The target was the ribonuclease E inhibitor RraB from Nocardioides mangrovicus.

Target sequence: MRVLRHTGTRHTGEIDMRLMKQRSQTRDVHPADAIQLEAMANRGEQDTRVRWVHHLYFADEATARQATEQIEAAGWAEEWLSAQPEPYPGWMMRASRDVVVTAAEVVEARAFFEGVAQRHGGTYGGWDVRRVPKHALV

Starting minibinder: DVEREFERLLARLDGEDRERFRRRGEAYRAIYRRPGPANPGRRIVEHLRPLVIQIRFHLVEEALAQ

The predicted pose of the binder on its target:
Amino acid sequence: MRVLRHTGTRHTGEIDMRLMKQRSQTRDVHPADAIQLEAMANRGEQDTRVRWVHHLYFADEATARQATEQIEAAGWAEEWLSAQPEPYPGWMMRASRDVVVTAAEVVEARAFFEGVAQRHGGTYGGWDVRRVPKHALV
Amino acid sequence: DVEREFERLLARLDGEDRERFRRRGEAYRAIYRRPGPANPGRRIVEHLRPLVIQIRFHLVEEALAQ
Repeated sequence: MRVLRHTGTRHTGEIDMRLMKQRSQTRDVHPADAIQLEAMANRGEQDTRVRWVHHLYFADEATARQATEQIEAAGWAEEWLSAQPEPYPGWMMRASRDVVVTAAEVVEARAFFEGVAQRHGGTYGGWDVRRVPKHALV
Repeated sequence: DVEREFERLLARLDGEDRERFRRRGEAYRAIYRRPGPANPGRRIVEHLRPLVIQIRFHLVEEALAQ
């Protein structure tokens, strides 16, 4: 596991700016996402198609459904939409894609989902990955 | 207390699911326990609460799949 503090050392510089670019990419990547990406790499999932899931929270059903329409129009699938379990009021939406997750995609997706949440008065709850069912890969 | 709830709910998950949520929680703890301005204006509670909610959804989802 790459420790949060450090060690991110790579090299080499095929473009001299690779170290600078790598450092810039990690500064553009939210720190929690960087840790999740490192964990995926440690499990060998950095080049594997996974089910990439994102969570959003909204005050009520109508707001959640409006946000879901926007999310689906951007090409994400609704995996779950329901009232939050007690004691939490409000609704949760879970969106997914089956993709290979990269740092650039995480930056783009976070910006998108945080924007959706802000537009609809909700909250972006982060992401996780799950295995794609073997039968779905075929 | 959200941290205690998080740990309690982690214990109800199994295997890979527990490890995935544990790593996310550790990431937030590492980020927001640093001295000084590690992250402006955010408290660990605000970042752990979504995880607690997500674990509770996960447990409901597993029960429904039964």

The structures and binding effects described here, however plausible, were computed and not measured.

The first mutant was V52→T/F57→G, both in binder helix 3. V52 had rested against target Y88, and F57 against target W80, A83, Q84, P85 and M92. Following these replacements, predicted binding was essentially unaltered, and the starting sequence remained the working design. T52 had no steady partner and G57 only grazed target M92 and R94. The binder shifted, however, and its E5 gained a hydrogen bond to target Y88, which may have helped offset the missing ring.

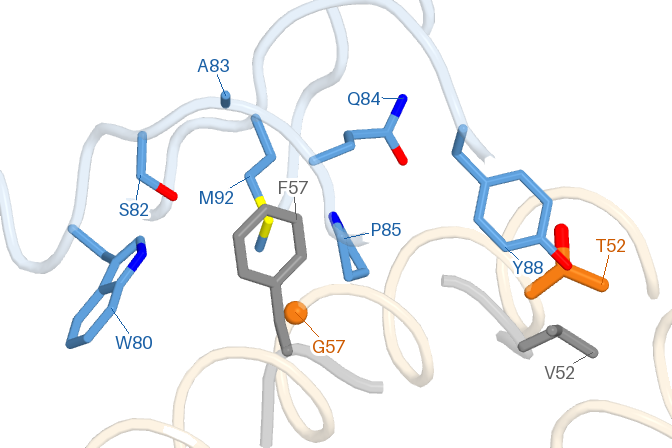
V52→T/F57→G near target W80, Y88 and M92, with old side chains in gray, new ones in orange and target residues in blue. These views use one predicted model apiece and draw its polar contacts as dashes; the text goes by what most predictions agree on, which may be fewer bonds.

P37→A/P50→F replaced a loop proline with no steady target contact and a helix 3 proline whose backbone hydrogen-bonded to target Y57. Predicted affinity increased relative to the working design, and both replacements were carried forward. A37 made no steady contact, while F50 kept the hydrogen bond and lay against Y57, T123 and G125 on the target's strands. Covering that surface with a ring was the likelier source of the gain, though the pair was not separated.

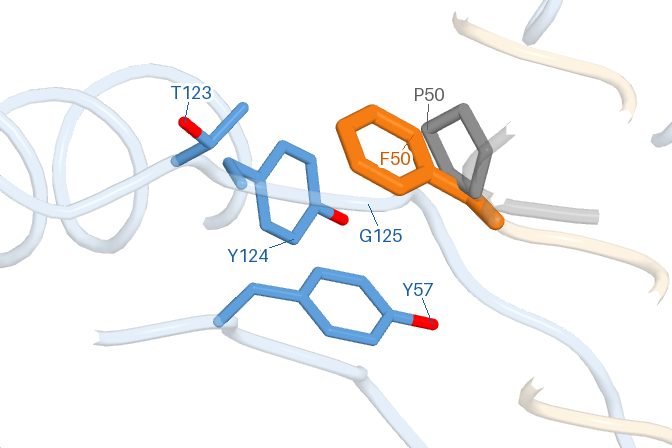
P50→F beside target Y57, T123 and G125.

In R24→Y/Q54→I, the helix 2 arginine had touched target Q36 and hydrogen-bonded to the backbone of G125 and W127. The helix 3 glutamine had hydrogen-bonded to target H55, Y57 and the G125 backbone. Introduced together, the replacements were a predicted setback for binding and were dropped. The mutant could not be placed reliably on the target. Lost hydrogen bonds were a plausible cause, but neither position could be singled out.

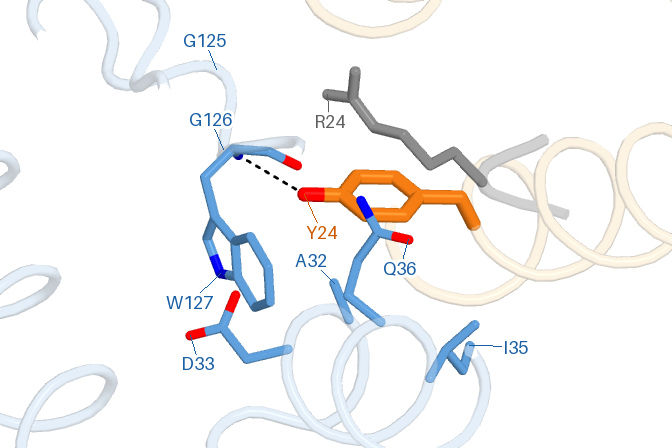
R24→Y with target Q36, G125 and W127.

F50→R replaced the ring lying on target Y57, T123 and G125. Following this replacement, modelled binding was about the same, and the working design kept F50. Arginine retained the backbone hydrogen bond and the packing with Y57 but lost the other contacts. Its long aliphatic stem could apparently stand in for the ring.

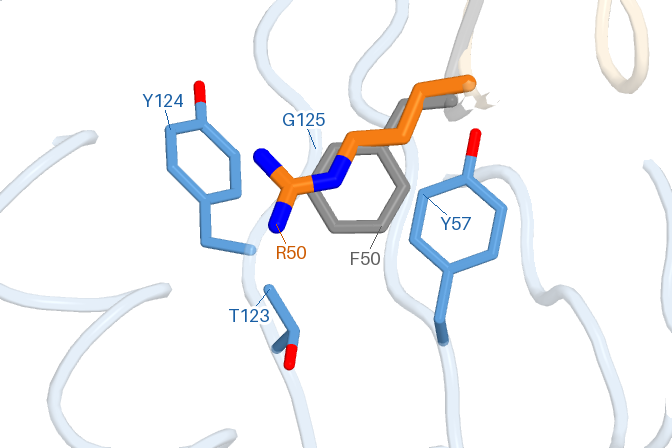
F50→R beside target Y57, T123 and G125.

Q54→L/E61→K changed two residues of helix 3. Q54 had bonded to target H55, Y57 and G125, while E61 had leaned on target W80 and formed salt bridges with R94 and R130. Computed affinity fell sharply against the working design, which was retained. No dependable pose emerged. Leucine could not supply side-chain hydrogen bonds, and lysine would have faced two arginines, so either might have been responsible.

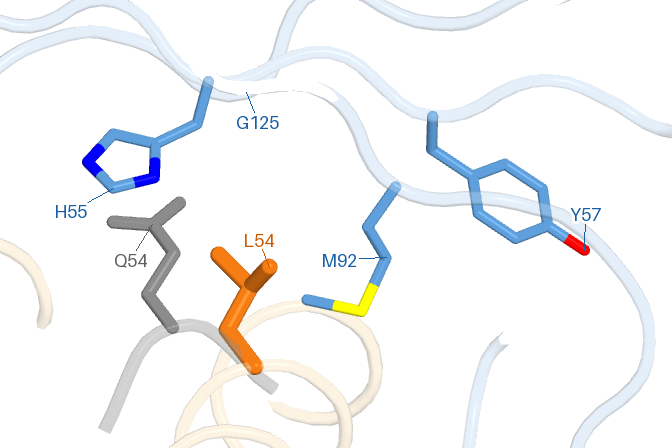
Q54→L, from the double mutant, with target H55, Y57 and G125.

H58→D replaced a helix 3 histidine that had hydrogen-bonded to target R130. In this binder it was a large setback for predicted binding and was discarded. The mutant's position on the target was uncertain, so contacts offered no explanation. An acid near an arginine might have looked attractive, but aspartate was perhaps too short to pair well, and it is a poor helix former.

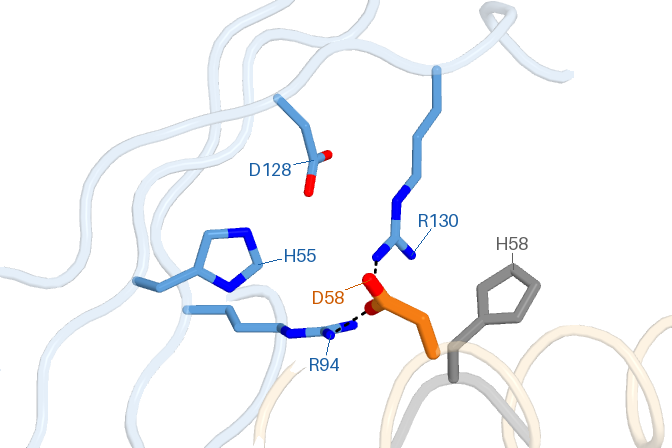
H58→D near target H55, R94, D128 and R130.

Q54→L was then made alone, at the residue bonded to target H55, Y57 and G125. Following it, predicted binding was greatly reduced, and the working design kept Q54. Again there was no trustworthy pose. Leucine was thus damaging without any charge reversal at binder position 61, probably because it covered polar target groups while offering them no partner.

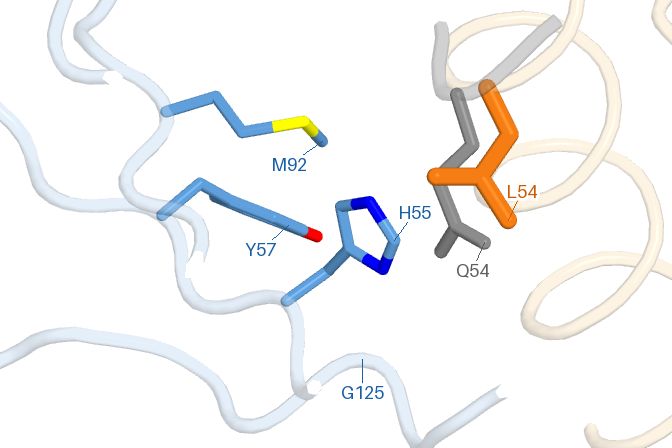
Q54→L alone, with target H55, Y57, M92 and G125.

R43→K exchanged one basic residue for another in binder helix 3, where the arginine had no steady target contact. Predicted affinity rose over that of the working design, and K43 was carried forward. The lysine made no steady contact either, so the interface did not explain the gain.

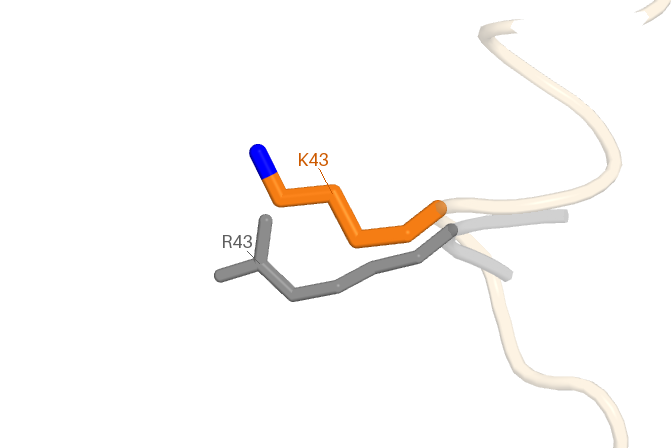
R43→K in the binder, with no target residue near enough to draw.

F50→L/Q54→E altered the ring on target Y57, T123 and G125 and the glutamine that now lay against target H55 and bonded to Y57. The pair was a setback for computed binding and was not kept. In a shifted pose, L50 touched Y57 and T123 without the backbone hydrogen bond, and E54 traded the glutamine's partners for a salt bridge with target R94. That bridge apparently could not repay the combined losses.

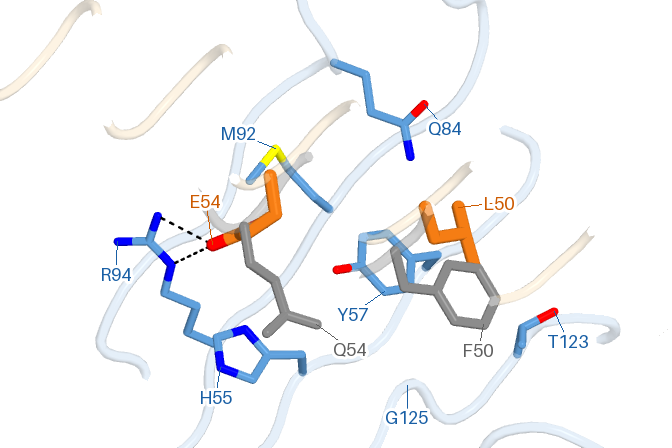
F50→L/Q54→E among target H55, Y57, R94 and T123.

Y28→I/F50→I replaced a helix 2 tyrosine resting on target A32 and, again, the ring over target Y57, T123 and G125. Following these replacements, predicted binding was reduced, and the working design stood. I28 had no lasting contact, and I50 touched only Y57, without the hydrogen bond. The shorter, branched side chains probably covered less of the target, although the cost could not be divided between them.

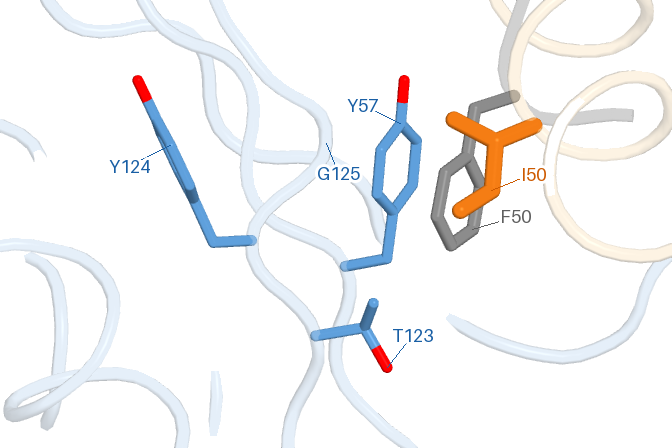
F50→I beside target Y57, T123 and G125.

P35→E/F50→P changed a loop proline with no steady target contact and restored proline where F50 had covered target Y57, T123 and G125. With the working design as reference, modelled affinity decreased steeply, and neither replacement was kept. E35 found no steady partner, while P50 held its backbone bond and packing with Y57 but lost T123 and G125. This fitted a benefit from a large side chain at position 50, though the loop replacement may also have mattered.

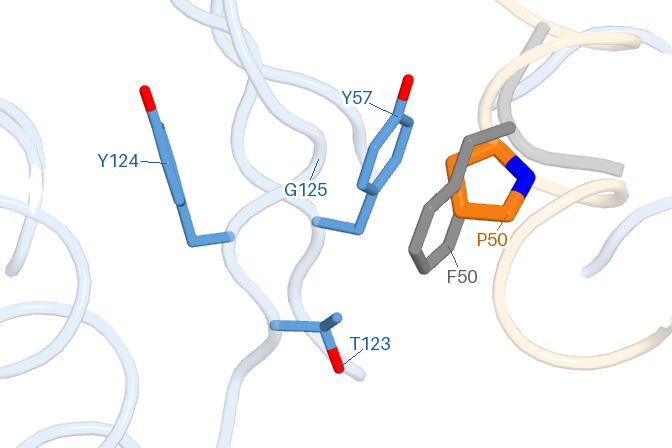
F50→P beside target Y57, T123 and G125.

R56→H replaced a helix 3 arginine that had met a target loop, touching P85 and hydrogen-bonding to the E86 backbone. Introduced into this binder, it was a neutral change for predicted binding, and R56 stayed. Histidine kept the P85 contact but not the hydrogen bond, and a few contacts lapsed elsewhere. The bond to that loop therefore seemed to contribute little.

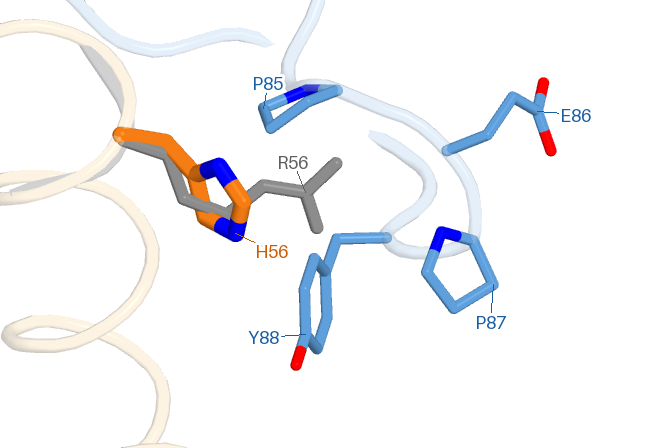
R56→H beside target P85, E86, P87 and Y88.

E61→V replaced the glutamate that lay against target W80 and paired with R94 and R130. Following this replacement, computed binding was much reduced, and E61 was retained. The mutant could not be positioned with confidence. Valine presumably left both target arginines without their counter-charge, a loss that any hydrophobic contact with W80 did not make up.

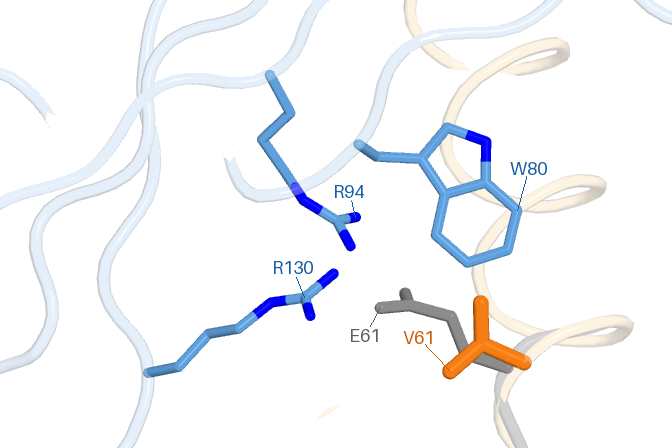
E61→V laid onto the earlier design's pose, with target W80, R94 and R130.

E16→F, in helix 2, replaced a glutamate that formed a salt bridge with target R131 but also sat near the like-charged target E45. Predicted affinity was maintained at about the level of the working design, which kept E16. The new ring lay against R131. That packing and the relief of repulsion may have balanced the lost bridge.

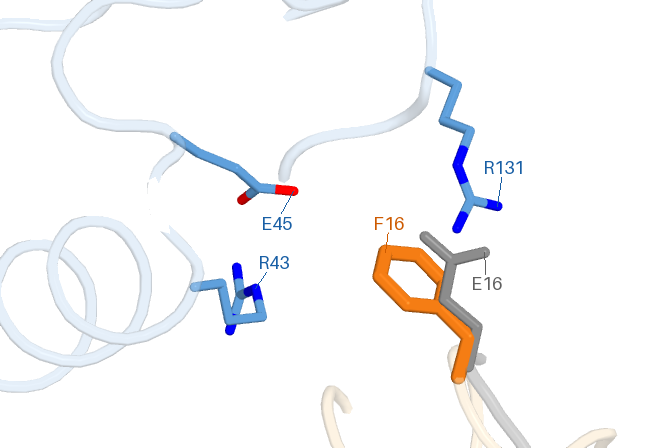
E16→F near target R43, E45 and R131.

R24→L replaced the helix 2 arginine, which at this stage touched target Q36 and formed a salt bridge with D128. In this binder it was a large improvement for predicted binding, and it entered the working design. Leucine settled against A32, I35 and Q36 on a target helix. Binder R20 gained a hydrogen bond to target Q36 and contact with A39, and binder R23 reached target I35, while a few other packing contacts were lost. The nonpolar patch at A32 and I35 probably suited leucine better than a charged group that is costly to strip of water.

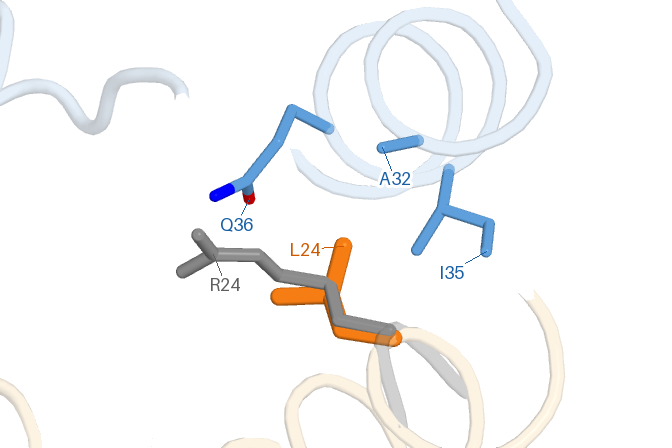
R24→L with target A32, I35 and Q36, the old binder laid onto the new pose.

Q54→N shortened by one methylene the amide that touched target H55 and hydrogen-bonded to Y57 and the G125 backbone. Following it, predicted binding was reduced, and Q54 stayed. Asparagine lay against H55 and hydrogen-bonded to it, but lost Y57 and G125. The site seemed to require glutamine's reach as well as its chemistry.

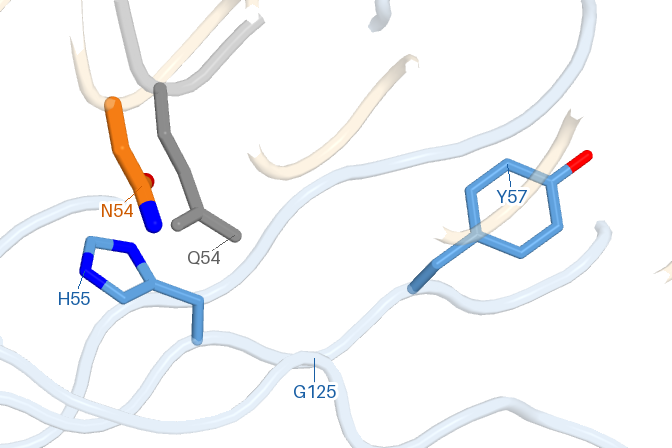
Q54→N with target H55, Y57 and G125.

The best design overall carried R24→L/P37→A/R43→K/P50→F. It was predicted to bind far better than the starting design, with a confidently modelled interface.

Final sequence: DVEREFERLLARLDGEDRERFRRLGEAYRAIYRRPGAANPGRKIVEHLRFLVIQIRFHLVEEALAQ

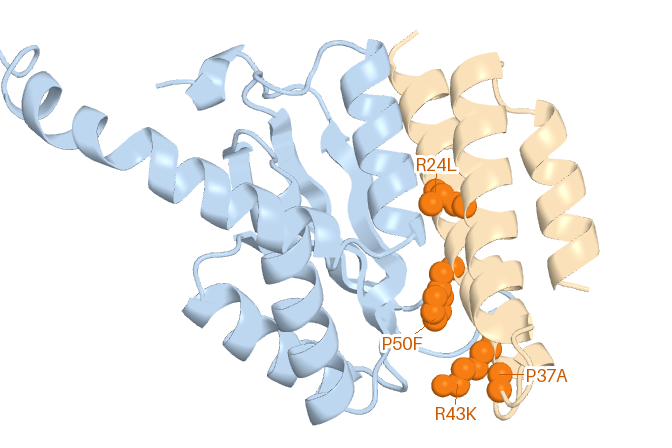
The whole final complex, with the target in pale blue, the binder in pale orange and side chains that differ from the start as orange spheres.

Taken together, the predictions favored a binder that set specific polar groups against the target's strands and a hydrophobic side chain against its helix. On binder helix 3, that meant glutamine at 54, reaching target H55, Y57 and G125, and glutamate at 61, pairing with target R94 and R130. Histidine at 58 was strongly preferred to aspartate, although it had no steady contact in the final model. Position 50 favored a large side chain over target Y57, with phenylalanine and arginine doing about equally well. Leucine, isoleucine and proline there fared worse, but were compared only alongside other replacements. On helix 2, the clearest gain came from leucine at 24 against target A32, I35 and Q36.

Binder I53 packed broadly around target Y57, Y88 and M92 but was never varied, and lysine at binder position 43 was favored for no visible reason. Positions 16, 52, 56 and 57 tolerated the replacements tried, although changing 52 and 57 together moved the pose. What the predictions argued against was making position 54 hydrophobic or shorter, removing the acid at 61, or putting aspartate at 58.